The target is a bacterial ABM domain-containing protein.

Target sequence: MIDLDRLPKEGPITLIATFTARPGQAEQVATLLAGLAENVRRESGNLAFDCYRRHDDEHAFVVYEIYQDRAAFAEHVGAEYGATFNAALNELIVEPHSMLTFLGPLAAPDIEAVQ

Starting binder: SDEAFLRLFLLLLGMSNEEVEEYFDYLFERAEEDPEVRELLEEIERRGGNGIFPNIFRRVFRRYRR

Predicted starting complex, target first:
């Protein structure tokens, strides 16, 4: 239950996407994700699209994503290749769709404020 | 607007697939009398849908085309 008002009004939006391939589907999911990553990394507003599999569960995928601002994120969410990917992905994973978790930086005094 | 589009997208993430479909049915009913809702639905369609829910989106939009 994340509200837009909890996301930065200006500046980068950071999130992770997680999903778990059904038995026998991990390589298909990996292939789909690689194809999506090629498209997403071409978005001028995408600053990171880093794809991972968990060491403790080869069926579990994690994608670390950063978008320049709200407009860049809206463009990403509305992209046709994303809809194509999700139509295929949703049939191959145990979750109903990829699960998104939005992240903010920790307010670490002195570390981020220096530079 | 990007804000309206994202507000809807984030709201839907908190719902089950069943709830998402019911919410779109509700929006289409509201769109008959509320031009802001109608404009939002048109924006979603123009943007190629709401990427995480492509099958639900396609199903609902076909149901309400006249």
């Amino acid at each position: 239950m994340i509200d837009l008002d909890r996301l930065p009004k200006e500046g980068p939006i950071t999130l992770i996407a997680t999903f778990t391939a059904r038995p026998g589907q991990a390589e298909q999911v990996a292939t789909l994700l690689a194809g999506l990553a090629e498209n997403v990394r071409r978005e001028s507003g995408n600053l990171a699209f880093d794809c991972y599999r968990r060491h403790d569960d080869e069926h579990a995928f994690v994608v670390y994503e950063i978008y320049q601002d709200r407009a860049a994120f809206a463009e990403h969410v509305g992209a046709e290749y994303g809809a194509t990917f999700n139509a295929a992905l949703n049939e191959l994973i145990v979750e109903p769709h990829s699960m998104l978790t939005f992240l903010g930086p920790l307010a670490a005094p002195d570390i981020e404020a220096v530079q | 607007s990007d804000e309206a589009f994202l507000r809807l997208f984030l709201l839907l993430l908190g719902m089950s697939n069943e709830e998402v479909e019911e919410y779109f049915d509700y929006l289409f009913e509201r769109a008959e009398e509320d031009p802001e809702v109608r404009e939002l639905l048109e924006e979603i369609e123009r943007r190629g849908g709401n990427g995480i829910f492509p099958n639900i989106f396609r199903r609902v939009f076909r149901r309400y085309r006249r």

Nothing here has been measured, as every structure and every effect on binding is a computed prediction.

If the binder takes on Leu13 to Val and Gly48 to Tyr, its engagement with the target is predicted to suffer. Leu13, in the first helix, rests against target Leu100, whereas the shorter valine only grazes His97. The new loop tyrosine meets target Gly78, but contacts with Ala71 and Ala83 lapse elsewhere. The starting design remains the current lead.

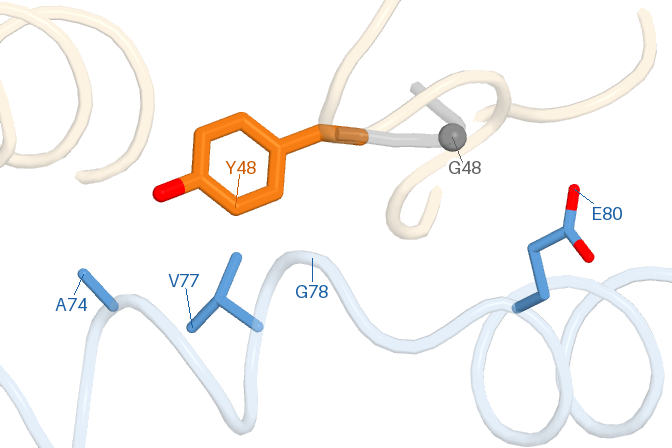
Gly48 to Tyr, with the old residue gray, the new one orange, and target Ala74, Val77, Gly78 and Glu80 blue. Only one of the repeated predictions is pictured each time, with dashes for its possible hydrogen bonds; the description keeps to bonds found in a majority of the models.

The variant with Leu6 to Gln and Phe9 to Asn is expected to associate far less readily than the current lead. Together, the original side chains cover target Leu4, Arg70, Phe73, Ala74, Val77 and Leu100. The variant cannot be placed reliably, probably because polar amides are a poor match for this largely hydrophobic surface.

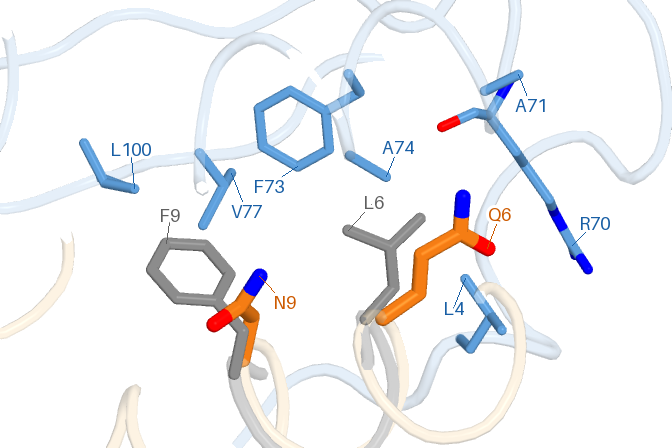
Leu6 to Gln and Phe9 to Asn, overlaid on the earlier pose near target Leu4, Phe73 and Val77.

For Leu13 to Ala with Gly51 to Tyr, predicted binding deteriorates. Binder Gly51 hydrogen bonds through its backbone to target Asn86 and the backbone of Val77. The new arrangement is uncertain, but a bulky ring may disturb that close approach, while alanine may fall short of target Leu100.

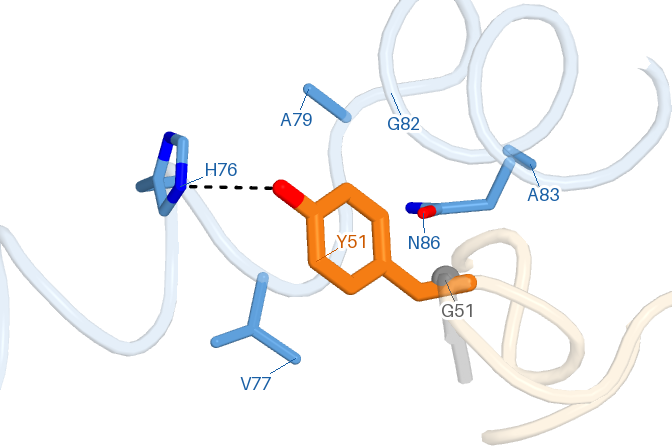
Gly51 to Tyr beside target Val77, Ala83 and Asn86.

Should the binder adopt Leu10 to Thr and Ile52 to Trp, its computed engagement is severely impaired. Leu10 normally nestles among target Ile2, Leu4 and Phe102, while Ile52 lies against His97 and Leu100 and bonds through its backbone to Asn90. No dependable complex emerges. Threonine may offer too little hydrocarbon, or tryptophan too much bulk.

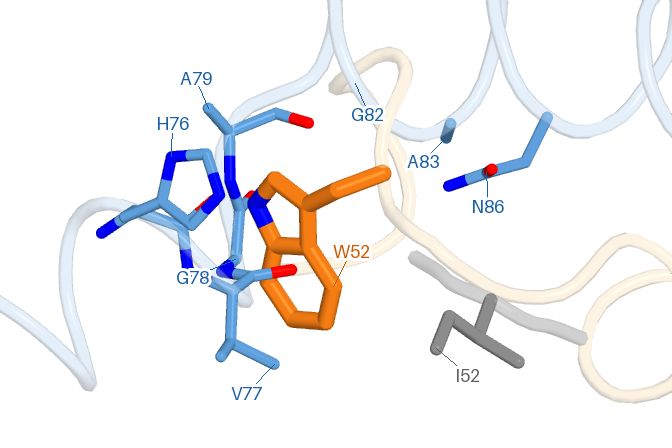
Ile52 to Trp, overlaid on the earlier pose near target Val77, Ala83 and Asn86.

Carrying Phe5 to Val and Asn50 to Asp, the binder is predicted to associate much less readily, with no settled orientation. The Phe5 ring spans target Ala74, Val77 and Gly78, a shallow patch that valine probably cannot cover. Binder Asn50 only brushes Val77, and aspartate would bring a charge near that nonpolar side chain.

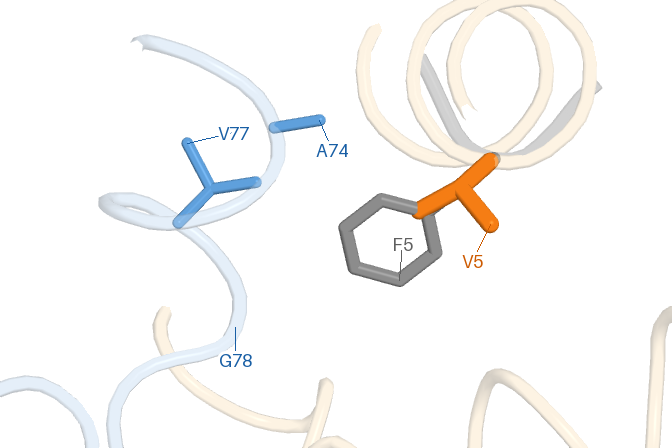
Phe5 to Val opposite target Ala74, Val77 and Gly78.

The result for Pro54 to His alone is a steep fall in predicted binding. This proline, in the binder's fourth helix, sits against target Ala83, Asn86 and Ala87. Its compact, rigid ring may help seat the neighboring loop in this design, although the variant's structure is too uncertain to confirm it.

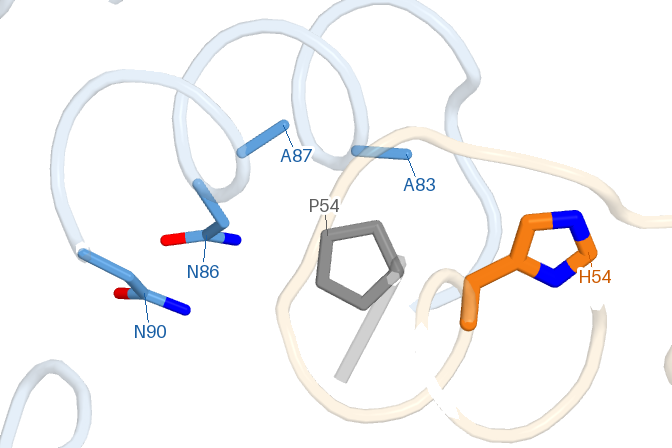
Pro54 to His, overlaid on the earlier pose near target Ala83, Asn86, Ala87 and Asn90.

If Phe9 to Ile and Arg47 to Met are introduced, engagement is expected to weaken. Binder Phe9 reaches target Phe73, Val77 and Leu100, whereas Arg47, in the third helix, merely skims the surface around Ala74 and Gly78. Loss of the aromatic ring is a plausible cause, but the substitutions are not separated and their new contacts are unresolved.

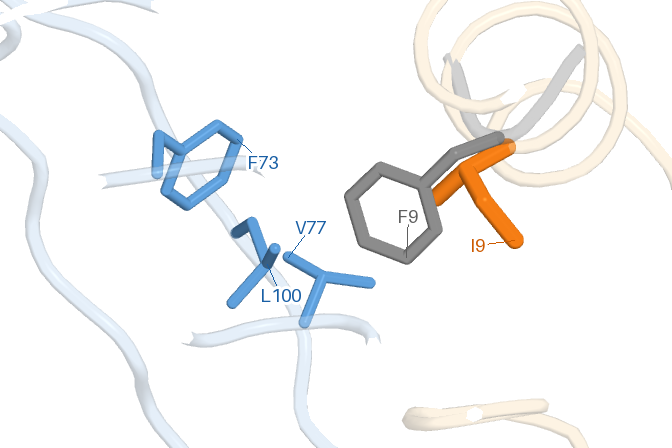
Phe9 to Ile among target Phe73, Val77 and Leu100.

A variant pairing Phe9 to Ile with Gly51 to Pro associates less readily in the model. Ile9 keeps target Val77 but no longer reaches Phe73 or Leu100. Pro51 touches target Val77 and Ala83 and retains the bond to Asn86, yet loses the backbone bond to Val77, consistent with proline's lack of an amide hydrogen. Binder Phe5, Ile52 and Pro54 also give up some packing.

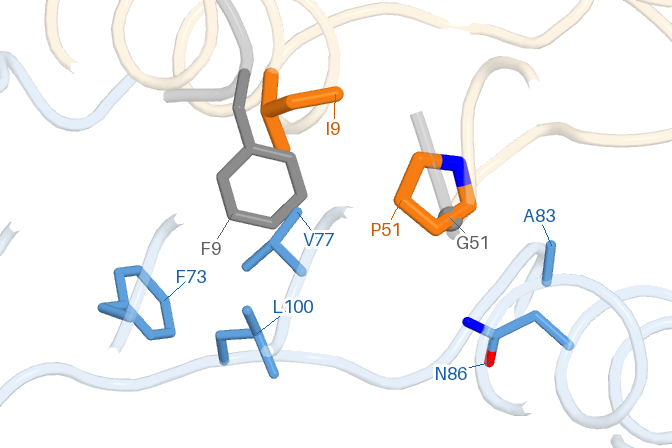
Gly51 to Pro and Phe9 to Ile with target Phe73, Val77, Ala83, Asn86 and Leu100.

With Arg7 to His, predicted binding declines and the binder's placement becomes unclear. The arginine forms salt bridges with target Asp3 and Asp5 and leans on Leu4. Histidine, shorter and mostly uncharged at neutral pH, is probably a poorer partner for this acidic edge.

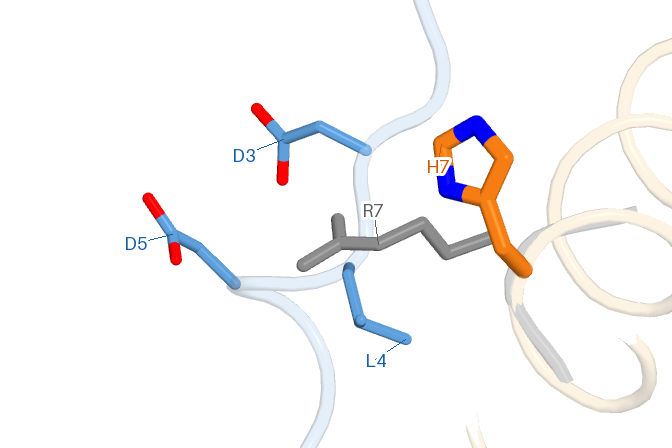
Arg7 to His near target Asp3, Leu4 and Asp5.

If the binder acquires Leu13 to Ala and Ile52 to Pro, its modelled engagement is impaired. Both original side chains touch target Leu100, so shrinking them together may leave it uncovered. The variant yields no trustworthy structure in which to check this.

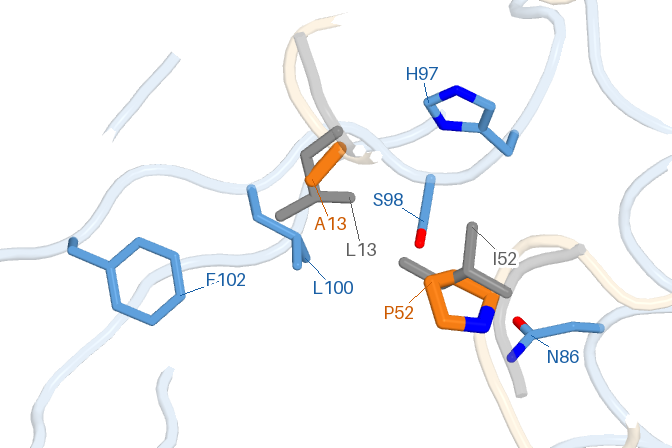
Ile52 to Pro and Leu13 to Ala near target His97, Leu100 and Phe102.

The Phe5 to Ser and Gly48 to His variant is predicted to associate less readily, and its position is poorly defined. Serine would surrender the broad nonpolar face laid over target Ala74, Val77 and Gly78. Histidine adds bulk where the binder's loop passes lightly over Gly78, Glu80 and Ala83. Either could be responsible.

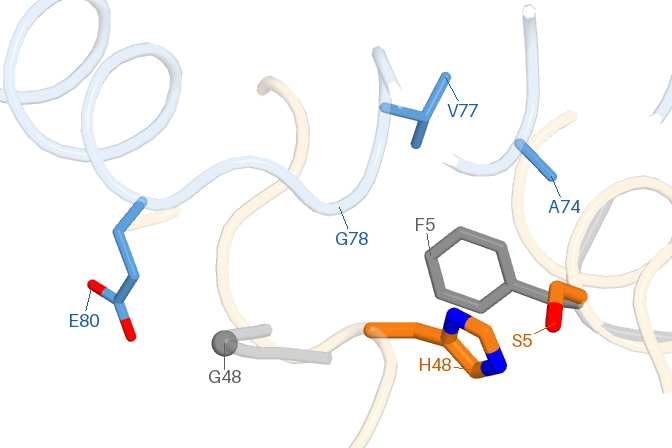
Phe5 to Ser and Gly48 to His beside target Ala74, Val77, Gly78 and Glu80.

For Asn50 to Phe, predicted binding improves. Where asparagine makes only glancing contact with target Val77, phenylalanine settles against it, suggesting a benefit from burying more hydrophobic surface. This variant becomes the current lead.

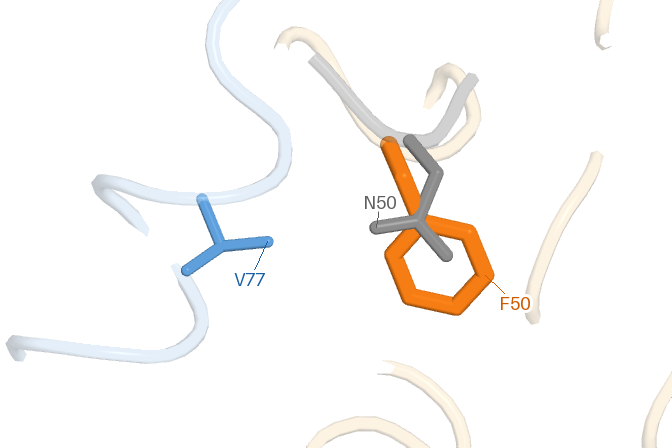
Asn50 to Phe next to target Val77.

If this new lead takes on Leu10 to Ala and Leu13 to Ala, engagement is expected to drop sharply. Leu10 here contacts target Ile2, Asp3, Leu4 and Phe102, and Leu13 contacts Leu100. Methyl groups probably cannot fill the vacated space, and no convincing bound arrangement is found.

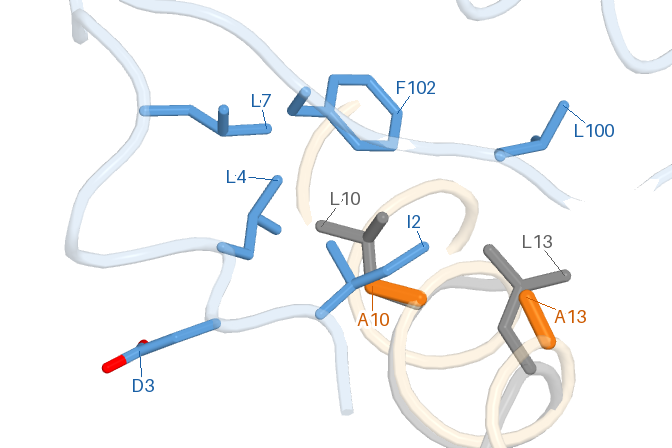
Leu10 to Ala and Leu13 to Ala facing target Ile2, Leu4, Leu100 and Phe102.

The variant bearing only Gly14 to Asn is computed to associate less readily than the current lead. Glycine, in the first helix, has no steady partner, while asparagine reaches target Met1. That added contact does not explain the decline.

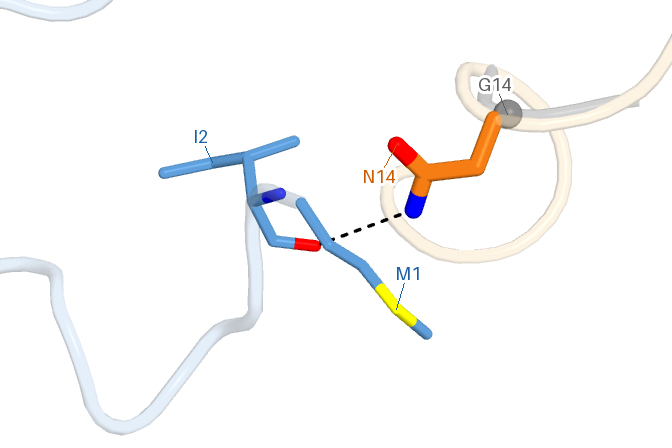
Gly14 to Asn near target Met1 and Ile2.

For Gly14 to Asn combined with Ile52 to Pro, predicted binding strengthens. Asn14 touches target Met1 and now hydrogen bonds to the backbone of Ile2. Pro52 keeps target His97 but relinquishes Leu100, and binder Pro54 loses Ala87. Since Asn14 alone is unfavorable, proline makes the difference in this setting, perhaps by stiffening the loop, though it brought no net gain in the earlier variant with Ala13. Both substitutions join Phe50 in the current lead.

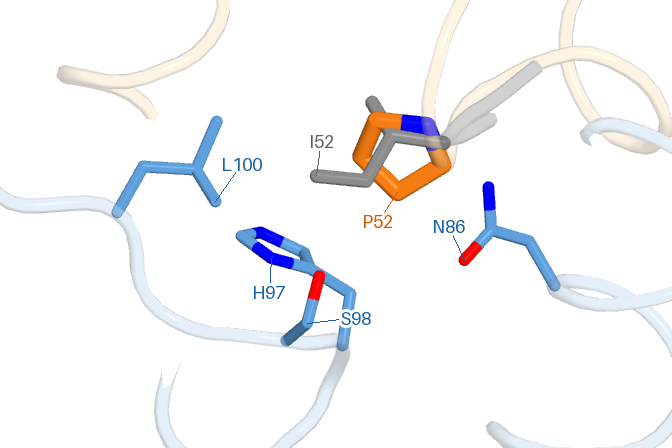
Ile52 to Pro with target Asn86, His97, Ser98 and Leu100.

If the binder then adopts Leu13 to Val and Glu43 to Asp, its predicted engagement is enhanced. Val13 retains target Leu100 and adds Ile2, while position 43 has no steady contact before or after. Binder Arg7 gains a salt bridge to Asp3, Leu11 meets Met1, and Leu10 trades its Asp3 contact for a backbone bond to Ile2, as Asn14 loosens its hold. Valine fared differently alongside Tyr48, so context may matter. Both substitutions are kept, though neither can be credited alone.

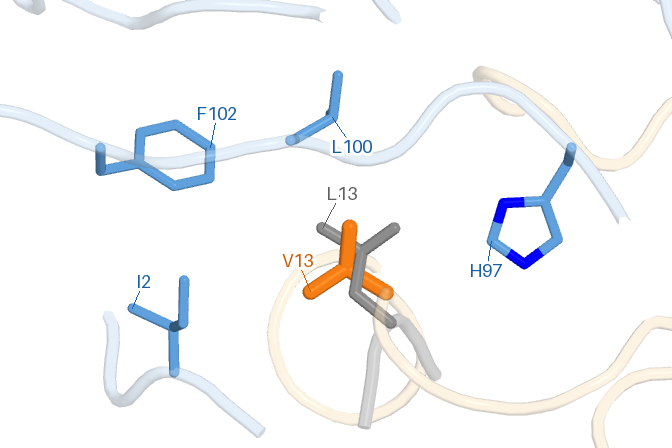
Leu13 to Val near target Ile2, His97, Leu100 and Phe102.

With Asn14 to Val and Arg47 to Trp, the binder is expected to associate far less readily. In the current lead, Asn14 only brushes target Met1 and Leu100, but Arg47 now hydrogen bonds to the backbone of target Ala74 and lies over Gly78. A rigid indole may be unable to copy that reach, though the variant's contacts remain undetermined.

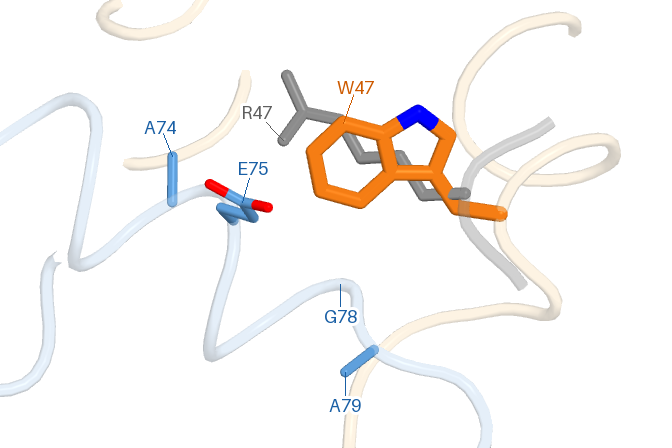
Arg47 to Trp beside target Ala74, Glu75, Gly78 and Ala79.

The outcome for Arg47 to Ile with Gly48 to Tyr is a large loss of predicted binding. Isoleucine abandons the arginine's contacts, and tyrosine merely skirts target Ala74, Gly78 and Ala79. Binder Pro52 picks up Val77, but Phe5 loses Gly78, and Leu10 loses Leu7 and its backbone bond to Ile2. Both variants lacking Arg47 in this lead suggest that its hydrogen bond matters, although neither isolates it.

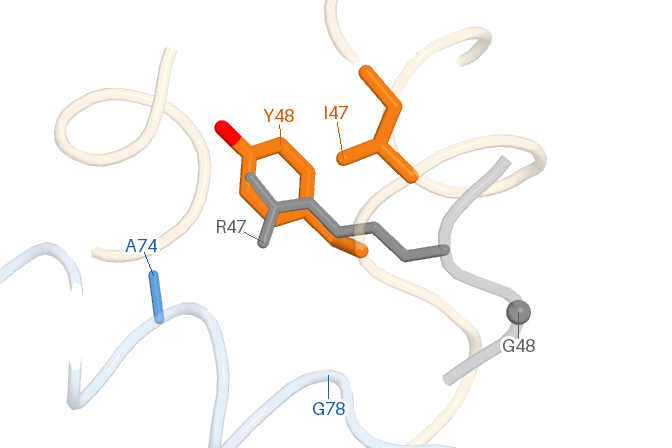
Gly48 to Tyr and Arg47 to Ile near target Ala74 and Gly78, with the old binder overlaid on the new pose.

If the binder takes on Val20 to Ile and Pro54 to His, engagement is predicted to improve, and both are retained. Position 20, in the second helix, has no steady target contact in either form. His54 keeps target Ala83 but not Asn86 or Ala87. Binder Leu10 and Phe50 regain packing against Asp3 and Val77, while Asp2 loses Ala71 and the salt bridges to target Arg70 and Asp3 disappear. These contacts do not readily explain the gain. Because His54 alone was strongly unfavorable in the starting design, its effect probably depends on Ile20 or the intervening substitutions.

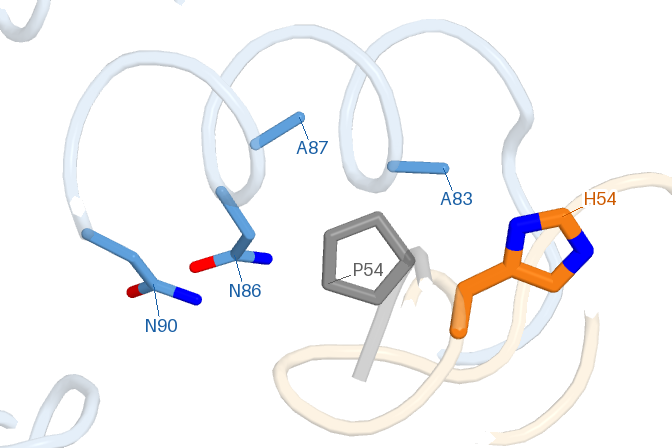
Pro54 to His facing target Ala83, Asn86, Ala87 and Asn90.

This variant is the best overall, with a confidently modelled interface and predicted binding far better than at the start. It carries Leu13 to Val, Gly14 to Asn, Val20 to Ile, Glu43 to Asp, Asn50 to Phe, Ile52 to Pro and Pro54 to His.

Final binder: SDEAFLRLFLLLVNMSNEEIEEYFDYLFERAEEDPEVRELLEDIERRGGFGPFHNIFRRVFRRYRR

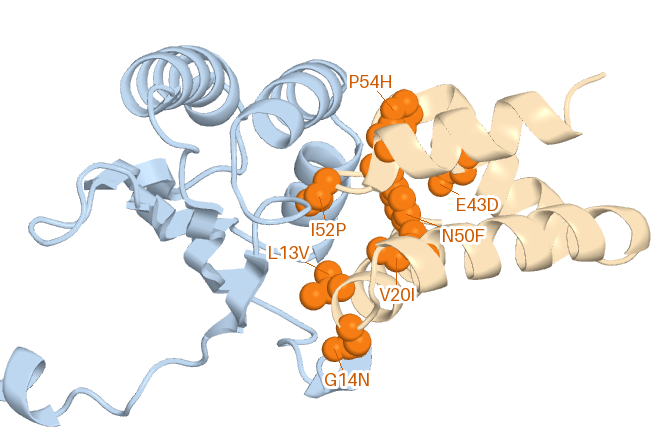
The whole final complex, with the target pale blue, the binder pale orange and the substituted side chains as orange spheres.

The predictions favor a binder whose first helix presents large hydrophobic side chains: Phe5 over target Ala74, Val77 and Gly78, Leu6 and Phe9 around Phe73, and Leu10 among Ile2, Leu4 and Phe102. At the rim, they favor a long, positive Arg7 facing target Asp5. Binder Val13 and Asn14 fit beside target Met1 and Ile2 in the final model, though each was accepted only in combination.

On the other side of the interface, the favored binder reaches the backbone of target Ala74 with Arg47 and lays nonpolar Phe50 against Val77. Its loop, from Gly49 to Gly51, bonds backbone to backbone with target Val77 and Gly78, while Pro52 and Phe53 meet His97 and His54 meets Ala83. The predictions argue against small or polar replacements at binder positions 5, 6, 9 and 10, against removing Arg7 or Arg47, and against larger residues at Gly48 or Gly51, although most of that evidence comes from paired substitutions. Choices at positions 13, 14, 52 and 54 are best judged in the context of the whole binder.